The target was a DUF7662 domain-containing protein from Streptosporangiales, possibly a single domain of it, and the binder was an antibody Fv.

Target sequence: MVRREQYERLERHLRSDGRQRIEMTFAEVSAVIGAALPRSAFDYQAWWATDSKHTQAVWLNAGFQARPNLTAQRATFTKTADG

Starting Fv: VH: EVQLVESGGGLVQPGGSLRLSCAASGFPLSFRFMNWVRQAPGKGLEWVGEIEPKALGSTTHYAESVKGRFTISRDDSKNSLYLQMNSLKTEDTAVYYCARRSQSLEPDDSPEDVLGPWGQGTTVTVSS VL: DIVMTQTPLSLSVTPGQPASISCKSSQSLLDEYGFTYLNWVLQKPGQSPQRLIYEISKRDSGVPDRFSGSGSGTDFTLKISRVEAEDVGVYYCMQSLEGSTFGQGTKLEIK

Co-folded model of the target and the binder:
Amino acid sequence: MVRREQYERLERHLRSDGRQRIEMTFAEVSAVIGAALPRSAFDYQAWWATDSKHTQAVWLNAGFQARPNLTAQRATFTKTADG
Amino acid sequence: EVQLVESGGGLVQPGGSLRLSCAASGFPLSFRFMNWVRQAPGKGLEWVGEIEPKALGSTTHYAESVKGRFTISRDDSKNSLYLQMNSLKTEDTAVYYCARRSQSLEPDDSPEDVLGPWGQGTTVTVSS
Amino acid sequence: DIVMTQTPLSLSVTPGQPASISCKSSQSLLDEYGFTYLNWVLQKPGQSPQRLIYEISKRDSGVPDRFSGSGSGTDFTLKISRVEAEDVGVYYCMQSLEGSTFGQGTKLEIK
């Protein structure tokens, strides 16, 4: 189980980057949070598109939307216009 | 085209060993959860074990009935999955399938990636 | 280990009639992210198994809409609104929350 404070490492990473579009492999995301991603991150595109009620959706707090490519094991974080 | 081809089945005596292979084409095995599933003659499907994607450290998990006797491994350079079976019992007699774990259907995903293809199976007979 | 229990184990149906298969799990299949790891698999005669439905009710590509899944928690149902000759085979529920385990199978036949 990945803890909230581990997901917050990803939030800080995205917030400090400065780019409007950030591509990361699932392995790179896992390395930033310091824990293995859960099985659901590999099984469901919806895991990445969840709302702020879930602990993993820290990219929304940093002003990003996530778009996964499950086949390529990549996530693209794009700064939202509202951000 | 996505294909899975199992091989290596045969007749062995109880207590013997056998290694099954599963050759994959059309996708990198290291990106997917891969499974071994078996079916004894006239019986239902029984999960044997799985190997997780390389991104999750290639961790393996096994059904209690085979734990300690069977080992799953993967060779990324050959895009092949293996099942090493030791201390075989007559209860291990079955057709063995390799299978890719299916993913959710999404507009941007390839339809073939979500069908969860299974191989045609390889037969293992454990008999005195 | 999560145990999957199917009923009935055999079902004989007149073409055009509905069929219903029940599946119970020994524990909840819902994960902490709101996904329920319940799948339905069909093995047609002489063929390798194929997935029909994932996450309780989501049909895989190419699966006709006469197949529908429902349920929650530990109780799940597969329904075929109008059985056709091509639907014969053995239907398994399968959990994929912890490893993967199958129900005993339900053999569907045309009478």
């Amino acid at each position: 189980m990945v803890r909230r404070e581990q997901y917050e490492r990803l939030e800080r990473h995205l917030r400090s980057d400065g780019r409007q579009r950030i591509e990361m492999t699932f392995a790179e995301v896992s390395a930033v949070i310091g824990a293995a991603l859960p099985r659901s991150a590999f099984d469901y595109q919806a895991w990445w598109a969840t709302d702020s009620k879930h602990t993993q959706a820290v990219w929304l707090n940093a002003g990003f939307q996530a778009r996964p490519n499950l086949t390529a094991q990549r996530a693209t974080f794009t700064k939202t216009a509202d951000g | 085209e996505v294909q899975l081809v199992e091989s290596g089945g045969g007749l062995v005596q109880p207590g013997g060993s056998l290694r099954l292979s599963c050759a994959a084409s059309g996708f990198p095995l290291s990106f997917r959860f891969m499974n071994w599933v078996r079916q004894a003659p006239g019986k239902g499907l029984e999960w044997v074990g799985e190997i997780e994607p390389k991104a999750l450290g290639s961790t393996t998990h096994y059904a209690e009935s085979v734990k300690g006797r069977f080992t799953i491994s993967r060779d990324d350079s050959k895009n092949s999955l293996y099942l090493q079976m030791n201390s075989l019992k007559t209860e291990d007699t079955a057709v063995y399938y390799c299978a890719r774990r299916s993913q959710s259907l999404e507009p941007d995903d390839s339809p073939e990636d979500v069908l969860g293809p299974w191989g045609q199976g390889t037969t293992v007979t454990v008999s005195s | 280990d999560i145990v999957m229990t199917q009923t009935p184990l055999s079902l004989s149906v007149t073409p055009g009639q509905p069929a219903s298969i029940s599946c119970k799990s020994s524990q909840s299949l819902l994960d902490e992210y709101g996904f329920t790891y319940l799948n339905w698999v069909l093995q047609k005669p002489g063929q390798s198994p194929q997935r029909l439905i994932y996450e309780i009710s989501k049909r895989d590509s190419g699966v006709p809409d006469r197949f529908s899944g429902s349920g929650s928690g530990t109780d799940f149902t597969l329904k075929i609104s109008r059985v056709e000759a091509e639907d014969v085979g053995v239907y398994y529920c399968m959990q994929s929350l912890e490893g993967s385990t199958f129900g005993q199978g339900t053999k569907l036949e045309i009478k």

The site centered on the target's helical residues Arg39 to Trp47, which mix charged and aromatic side chains, and extended to Leu70 through Gln73. Numbering here is sequential along each chain. Structures were computed, and each substitution's effect was inferred from a model's assessment of the interface rather than measured.

The first mutant carried heavy-chain Asp109Glu, in CDR-H3, where aspartate had hydrogen-bonded to target Gln45. It ranked higher than the start and became the current lead. Glutamate made no lasting contact, while light-chain Tyr33 gained packing against target Tyr7 and light-chain Glu55 left target Tyr44. These shifts did not clearly explain the gain.

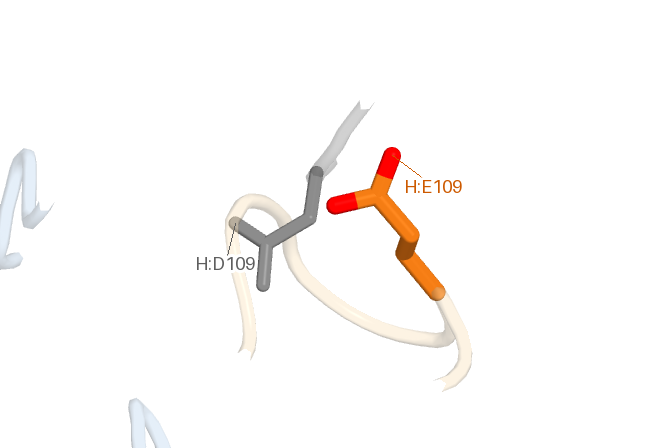
Heavy-chain Asp109Glu is overlaid on the new pose, with the old side chain gray and the new orange; target residues, blue elsewhere, are too distant to appear. Each close-up shows one of several predicted models, with close polar atoms joined by dashes; the description keeps to bonds found in a majority of the models.

Heavy-chain Arg101Thr replaced a CDR-H3 arginine that formed a salt bridge with target Asp43 while lying near the like-charged target Arg39. The substitution was predicted to be deleterious. The complex could not be placed reliably, but losing the bridge plausibly outweighed any relief from repulsion.

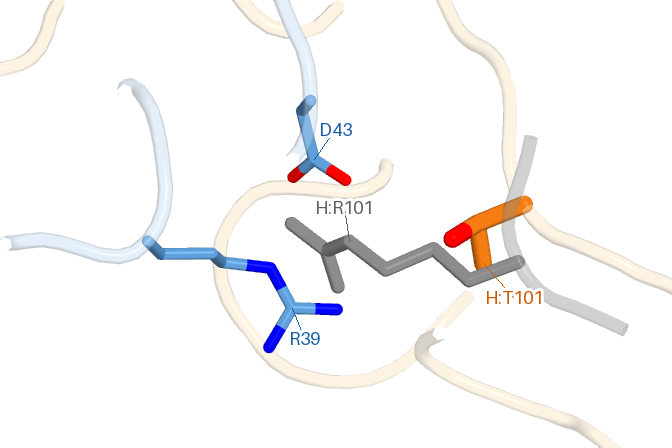
Heavy-chain Arg101Thr is shown with target Arg39 and Asp43.

In CDR-H2, heavy-chain Pro53Ser changed a proline that only grazed target Phe42 and Gln73. This mutant ranked far lower. Its binding geometry was uncertain; with so little contact to lose, proline may have mattered by restricting the loop's shape.

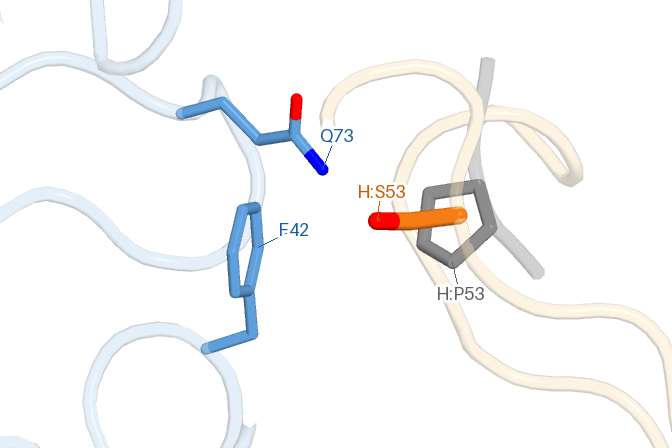
Heavy-chain Pro53Ser appears beside target Phe42 and Gln73.

Heavy-chain Arg101Lys kept a positive charge on the partner of target Asp43. It was computed to be unfavorable, and no dependable pose emerged. Charge alone seemed insufficient, perhaps because lysine lacks the reach and paired hydrogen bonds of arginine's guanidinium group.

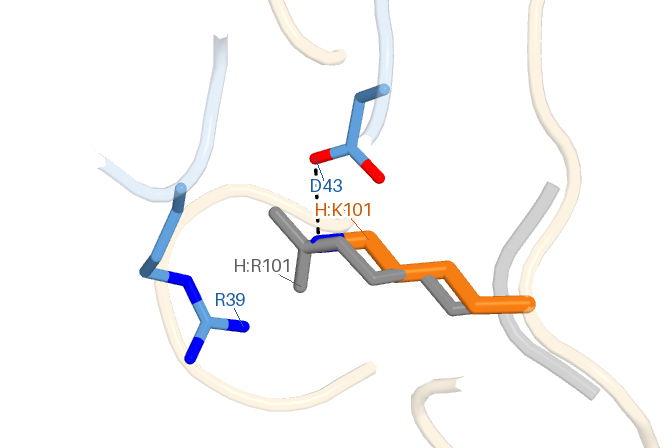
Target Arg39 and Asp43 accompany heavy-chain Arg101Lys.

Heavy-chain Gln103Thr shortened a CDR-H3 residue that hydrogen-bonded to the backbone of target Phe42 and rested against Leu70. The predicted effect was neutral, and the current lead stayed. Threonine packed against target Asp43 and Leu70, possibly offsetting the missing bond, while light-chain Tyr33 lost its packing with target Tyr7.

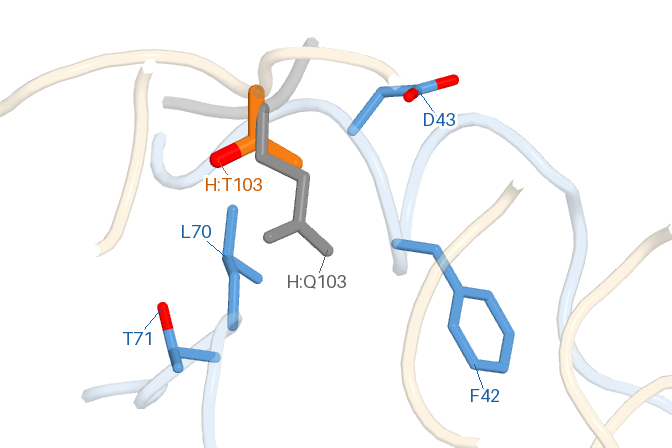
Heavy-chain Gln103Thr is drawn with target Phe42, Asp43, Leu70 and Thr71.

Heavy-chain Leu56Ile moved the branch point of a CDR-H2 side chain lying against target Phe42. It was predicted to strengthen binding greatly and joined Asp109Glu in the current lead. Isoleucine touched target Ala36 and Leu37 as well as Phe42, and heavy-chain Ala55 now met target Ala27. Since the two isomers are equal in size, a better fit to this nonpolar patch was the likely cause.

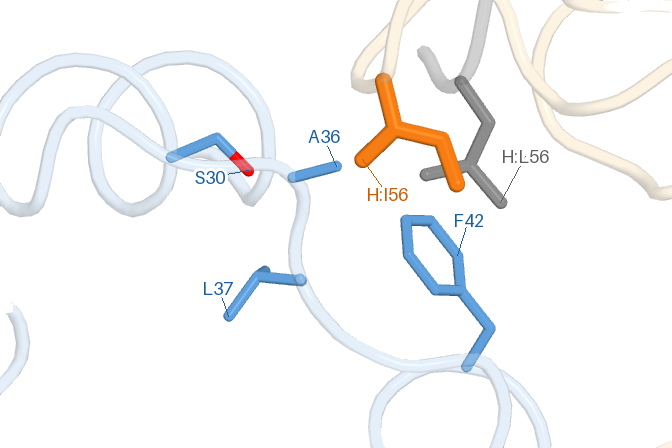
Heavy-chain Leu56Ile is shown among target Ser30, Ala36, Leu37 and Phe42.

Heavy-chain Glu106Asp trimmed a CDR-H3 glutamate that lay against target Gln45 and formed a salt bridge with target Arg67. The mutant ranked lower. Aspartate lacked the bridge and scarcely reached Gln45, suggesting that it was too short. Light-chain Tyr37 also lost packing against target Asp43.

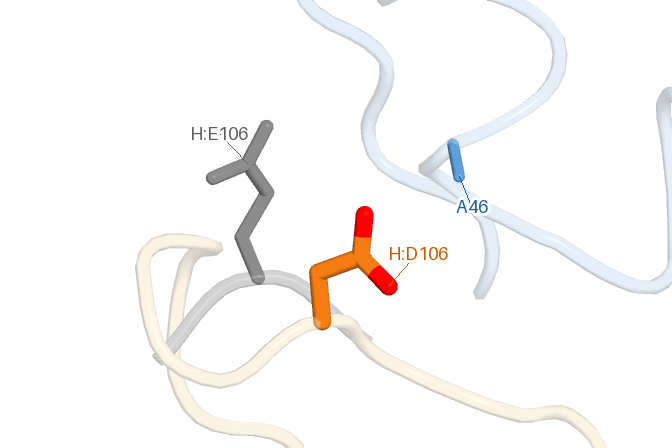
Heavy-chain Glu106Asp appears near target Ala46, with the old binder overlaid on the new pose.

Heavy-chain Pro53Ile replaced the CDR-H2 proline, which by now sat against target Phe42. The substitution was predicted to be severely damaging. Isoleucine still touched Phe42, but heavy-chain Ala55 lost target Ala27 and Phe42, and heavy-chain Ile56 lost target Leu37. Together with the serine result, this suggested that proline positioned its neighbors.

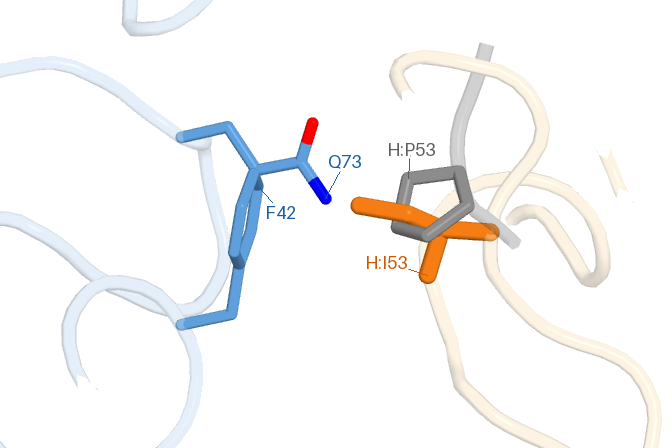
Heavy-chain Pro53Ile is pictured with target Phe42 and Gln73.

In CDR-H1, heavy-chain Phe31Lys changed a residue that covered target Ala72 and Gln73 and made a backbone hydrogen bond to the latter. It was computed to be strongly unfavorable. Lysine kept the Gln73 contacts and traded packing on Ala72 for a hydrogen bond to its backbone, while heavy-chain Ile56 lost target Leu37. A flexible, charged chain apparently could not replace the ring's broad surface.

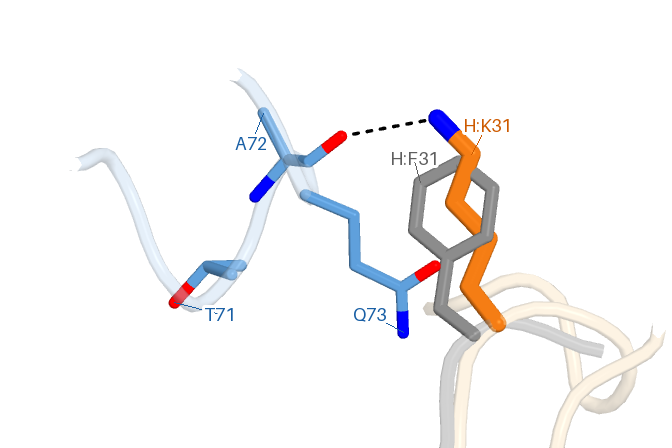
Target Thr71, Ala72 and Gln73 are drawn around heavy-chain Phe31Lys.

Light-chain Tyr33Arg altered a CDR-L1 tyrosine that hydrogen-bonded to target Tyr7 and nestled against Pro38, Trp47 and Gln56. This was predicted to weaken binding sharply. No trustworthy arrangement was obtained, though a charged group would probably suit that partly nonpolar pocket poorly.

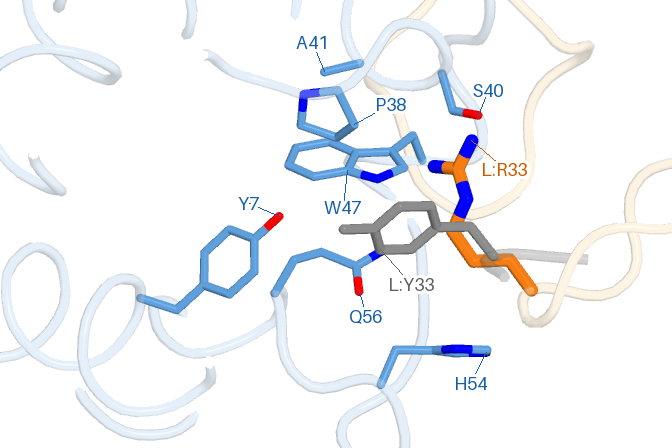
Light-chain Tyr33Arg is overlaid on the earlier pose, with target residues including Tyr7, Pro38, Trp47 and Gln56.

Nearby, light-chain Asp31Tyr put a ring where aspartate had hydrogen-bonded to target Ser40. It ranked far below the current lead. The model could not settle on a pose, so crowding and loss of the carboxylate remained only possible explanations.

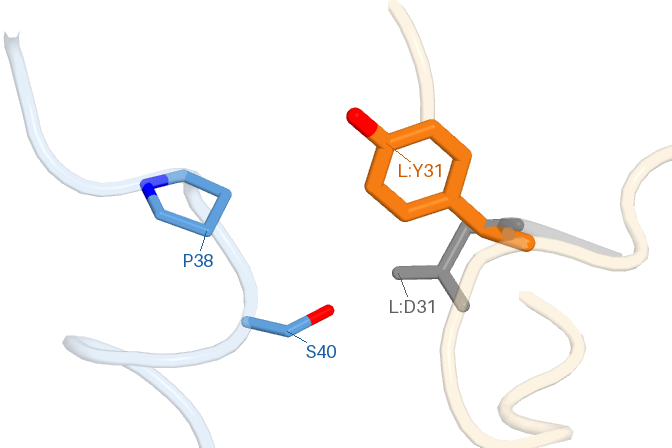
Light-chain Asp31Tyr is shown beside target Pro38 and Ser40.

Heavy-chain Ala55Leu enlarged a CDR-H2 residue tucked against target Ala27 and Phe42. The predicted effect was highly deleterious. Leucine kept both contacts and added target Phe26, but packing was lost between heavy-chain Ile56 and target Leu37, and between heavy-chain Arg101 and target Asp43. The extra bulk may have bought a local contact by displacing others.

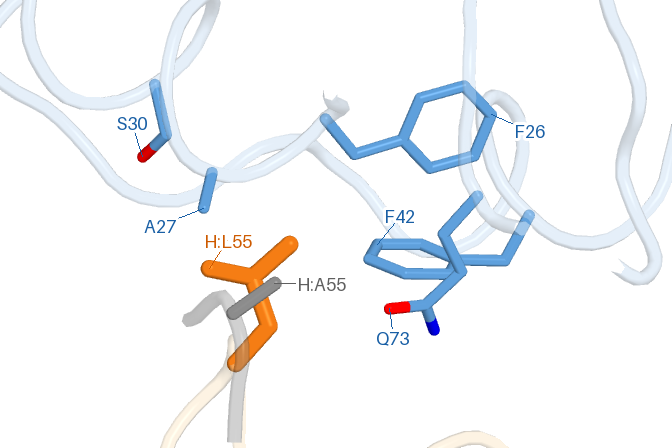
Heavy-chain Ala55Leu appears with target Phe26, Ala27, Ser30, Phe42 and Gln73.

Heavy-chain Glu109Leu removed the charge from a residue that merely brushed target Gln45, Pro68, Asn69 and Thr71. It was computed to be unfavorable. Leucine found no consistent partner, so contacts explained little, although an exposed position might prefer a polar side chain.

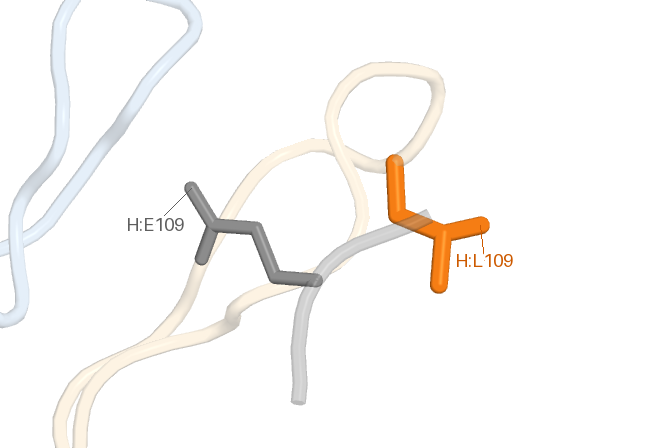
Heavy-chain Glu109Leu is shown with the old binder overlaid on the new pose and no target residue near enough to draw.

Light-chain Asp31Ser offered a small hydroxyl in place of the carboxylate bonded to target Ser40. It was predicted to be very damaging. Serine hardly met Ser40, which light-chain Tyr33 now touched. Heavy-chain Glu52 lost its salt bridge to target Arg39, while heavy-chain Arg101 and light-chain Tyr54 lost packing with target Asp43 and Tyr44, respectively. With both small and large replacements faring poorly, the carboxylate itself probably mattered.

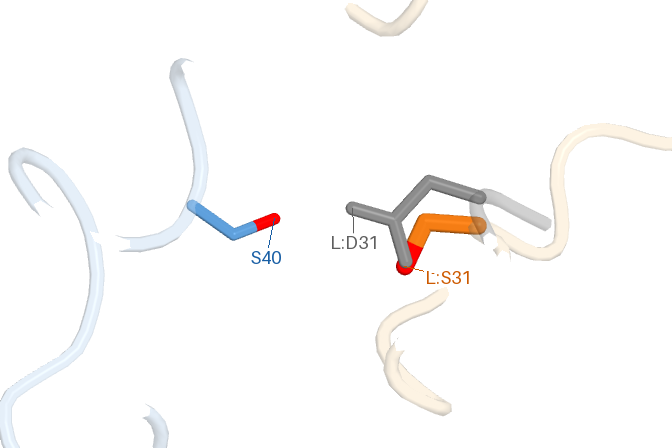
Light-chain Asp31Ser is drawn next to target Ser40.

Heavy-chain Gln103Arg lengthened the residue that contacted target Leu70 and the Phe42 backbone. The substitution was predicted to be advantageous and entered the current lead. Arginine gave up the backbone bond, packed against target Asp43 and Leu70, and hydrogen-bonded to Thr71, although heavy-chain Arg101 and light-chain Tyr37 lost packing with Asp43. Threonine had made similar packing contacts without a gain, so reaching Thr71 or adding positive charge near Asp43 may have made the difference.

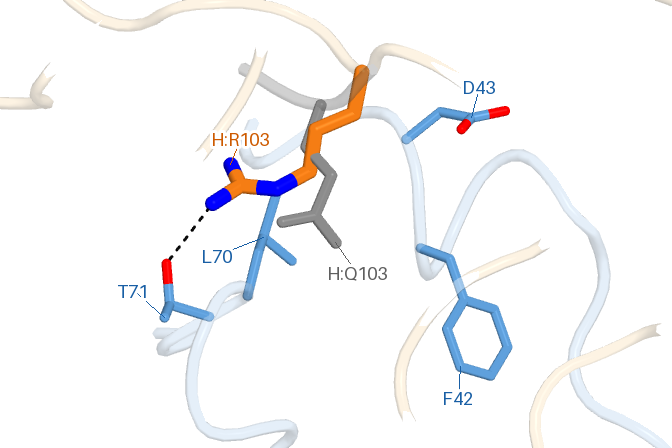
Heavy-chain Gln103Arg is pictured among target Phe42, Asp43, Leu70 and Thr71.

Light-chain Tyr54Asn changed a framework residue in marginal contact with target Tyr44. It was predicted to be tolerated, ranking about level, and was not carried forward. Asparagine made no persistent contact, consistent with a peripheral position.

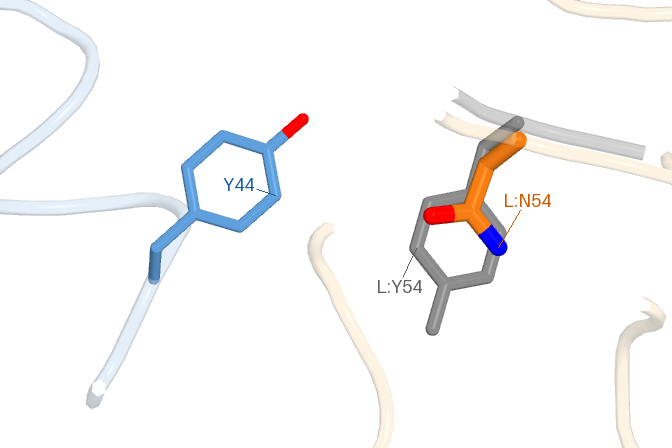
Light-chain Tyr54Asn appears with target Tyr44.

The best design overall was heavy-chain Leu56Ile + Gln103Arg + Asp109Glu, with the light chain unchanged. It ranked far higher than the start, and its interface was predicted with confidence.

Final Fv: VH: EVQLVESGGGLVQPGGSLRLSCAASGFPLSFRFMNWVRQAPGKGLEWVGEIEPKAIGSTTHYAESVKGRFTISRDDSKNSLYLQMNSLKTEDTAVYYCARRSRSLEPDESPEDVLGPWGQGTTVTVSS VL: DIVMTQTPLSLSVTPGQPASISCKSSQSLLDEYGFTYLNWVLQKPGQSPQRLIYEISKRDSGVPDRFSGSGSGTDFTLKISRVEAEDVGVYYCMQSLEGSTFGQGTKLEIK

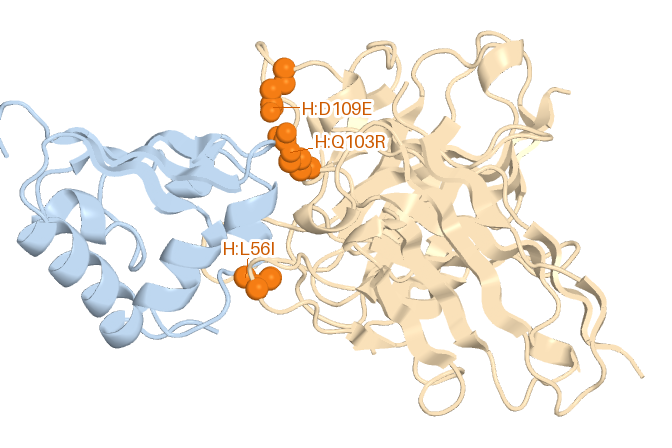
The final complex is shown with the target pale blue, the binder pale orange and side chains differing from the start as orange spheres.

The predictions favored a closely fitted nonpolar CDR-H2 around target Phe42, with rigid heavy-chain Pro53, small Ala55 and beta-branched Ile56. Near target Asp43 they favored arginine at heavy-chain positions 101 and 103, and further along CDR-H3, glutamate over aspartate at 106 and 109. Aromatic rings were preferred at heavy-chain Phe31, against target Ala72 and Gln73, and at light-chain Tyr33, against target Pro38 and Trp47, while target Ser40 was best served by light-chain Asp31. Heavy-chain Phe33, Glu50 and Ser104 and light-chain Phe35 and Tyr37 also carried the modelled interface, but were never varied.

The predictions disfavored replacing the CDR-H2 proline, enlarging the nearby alanine, exchanging the two tested contact rings for positive charges, and removing the carboxylate facing target Ser40. Even conservative substitutions shifted predicted binding in both directions, so this site appeared to select for side-chain length and shape as well as chemical class.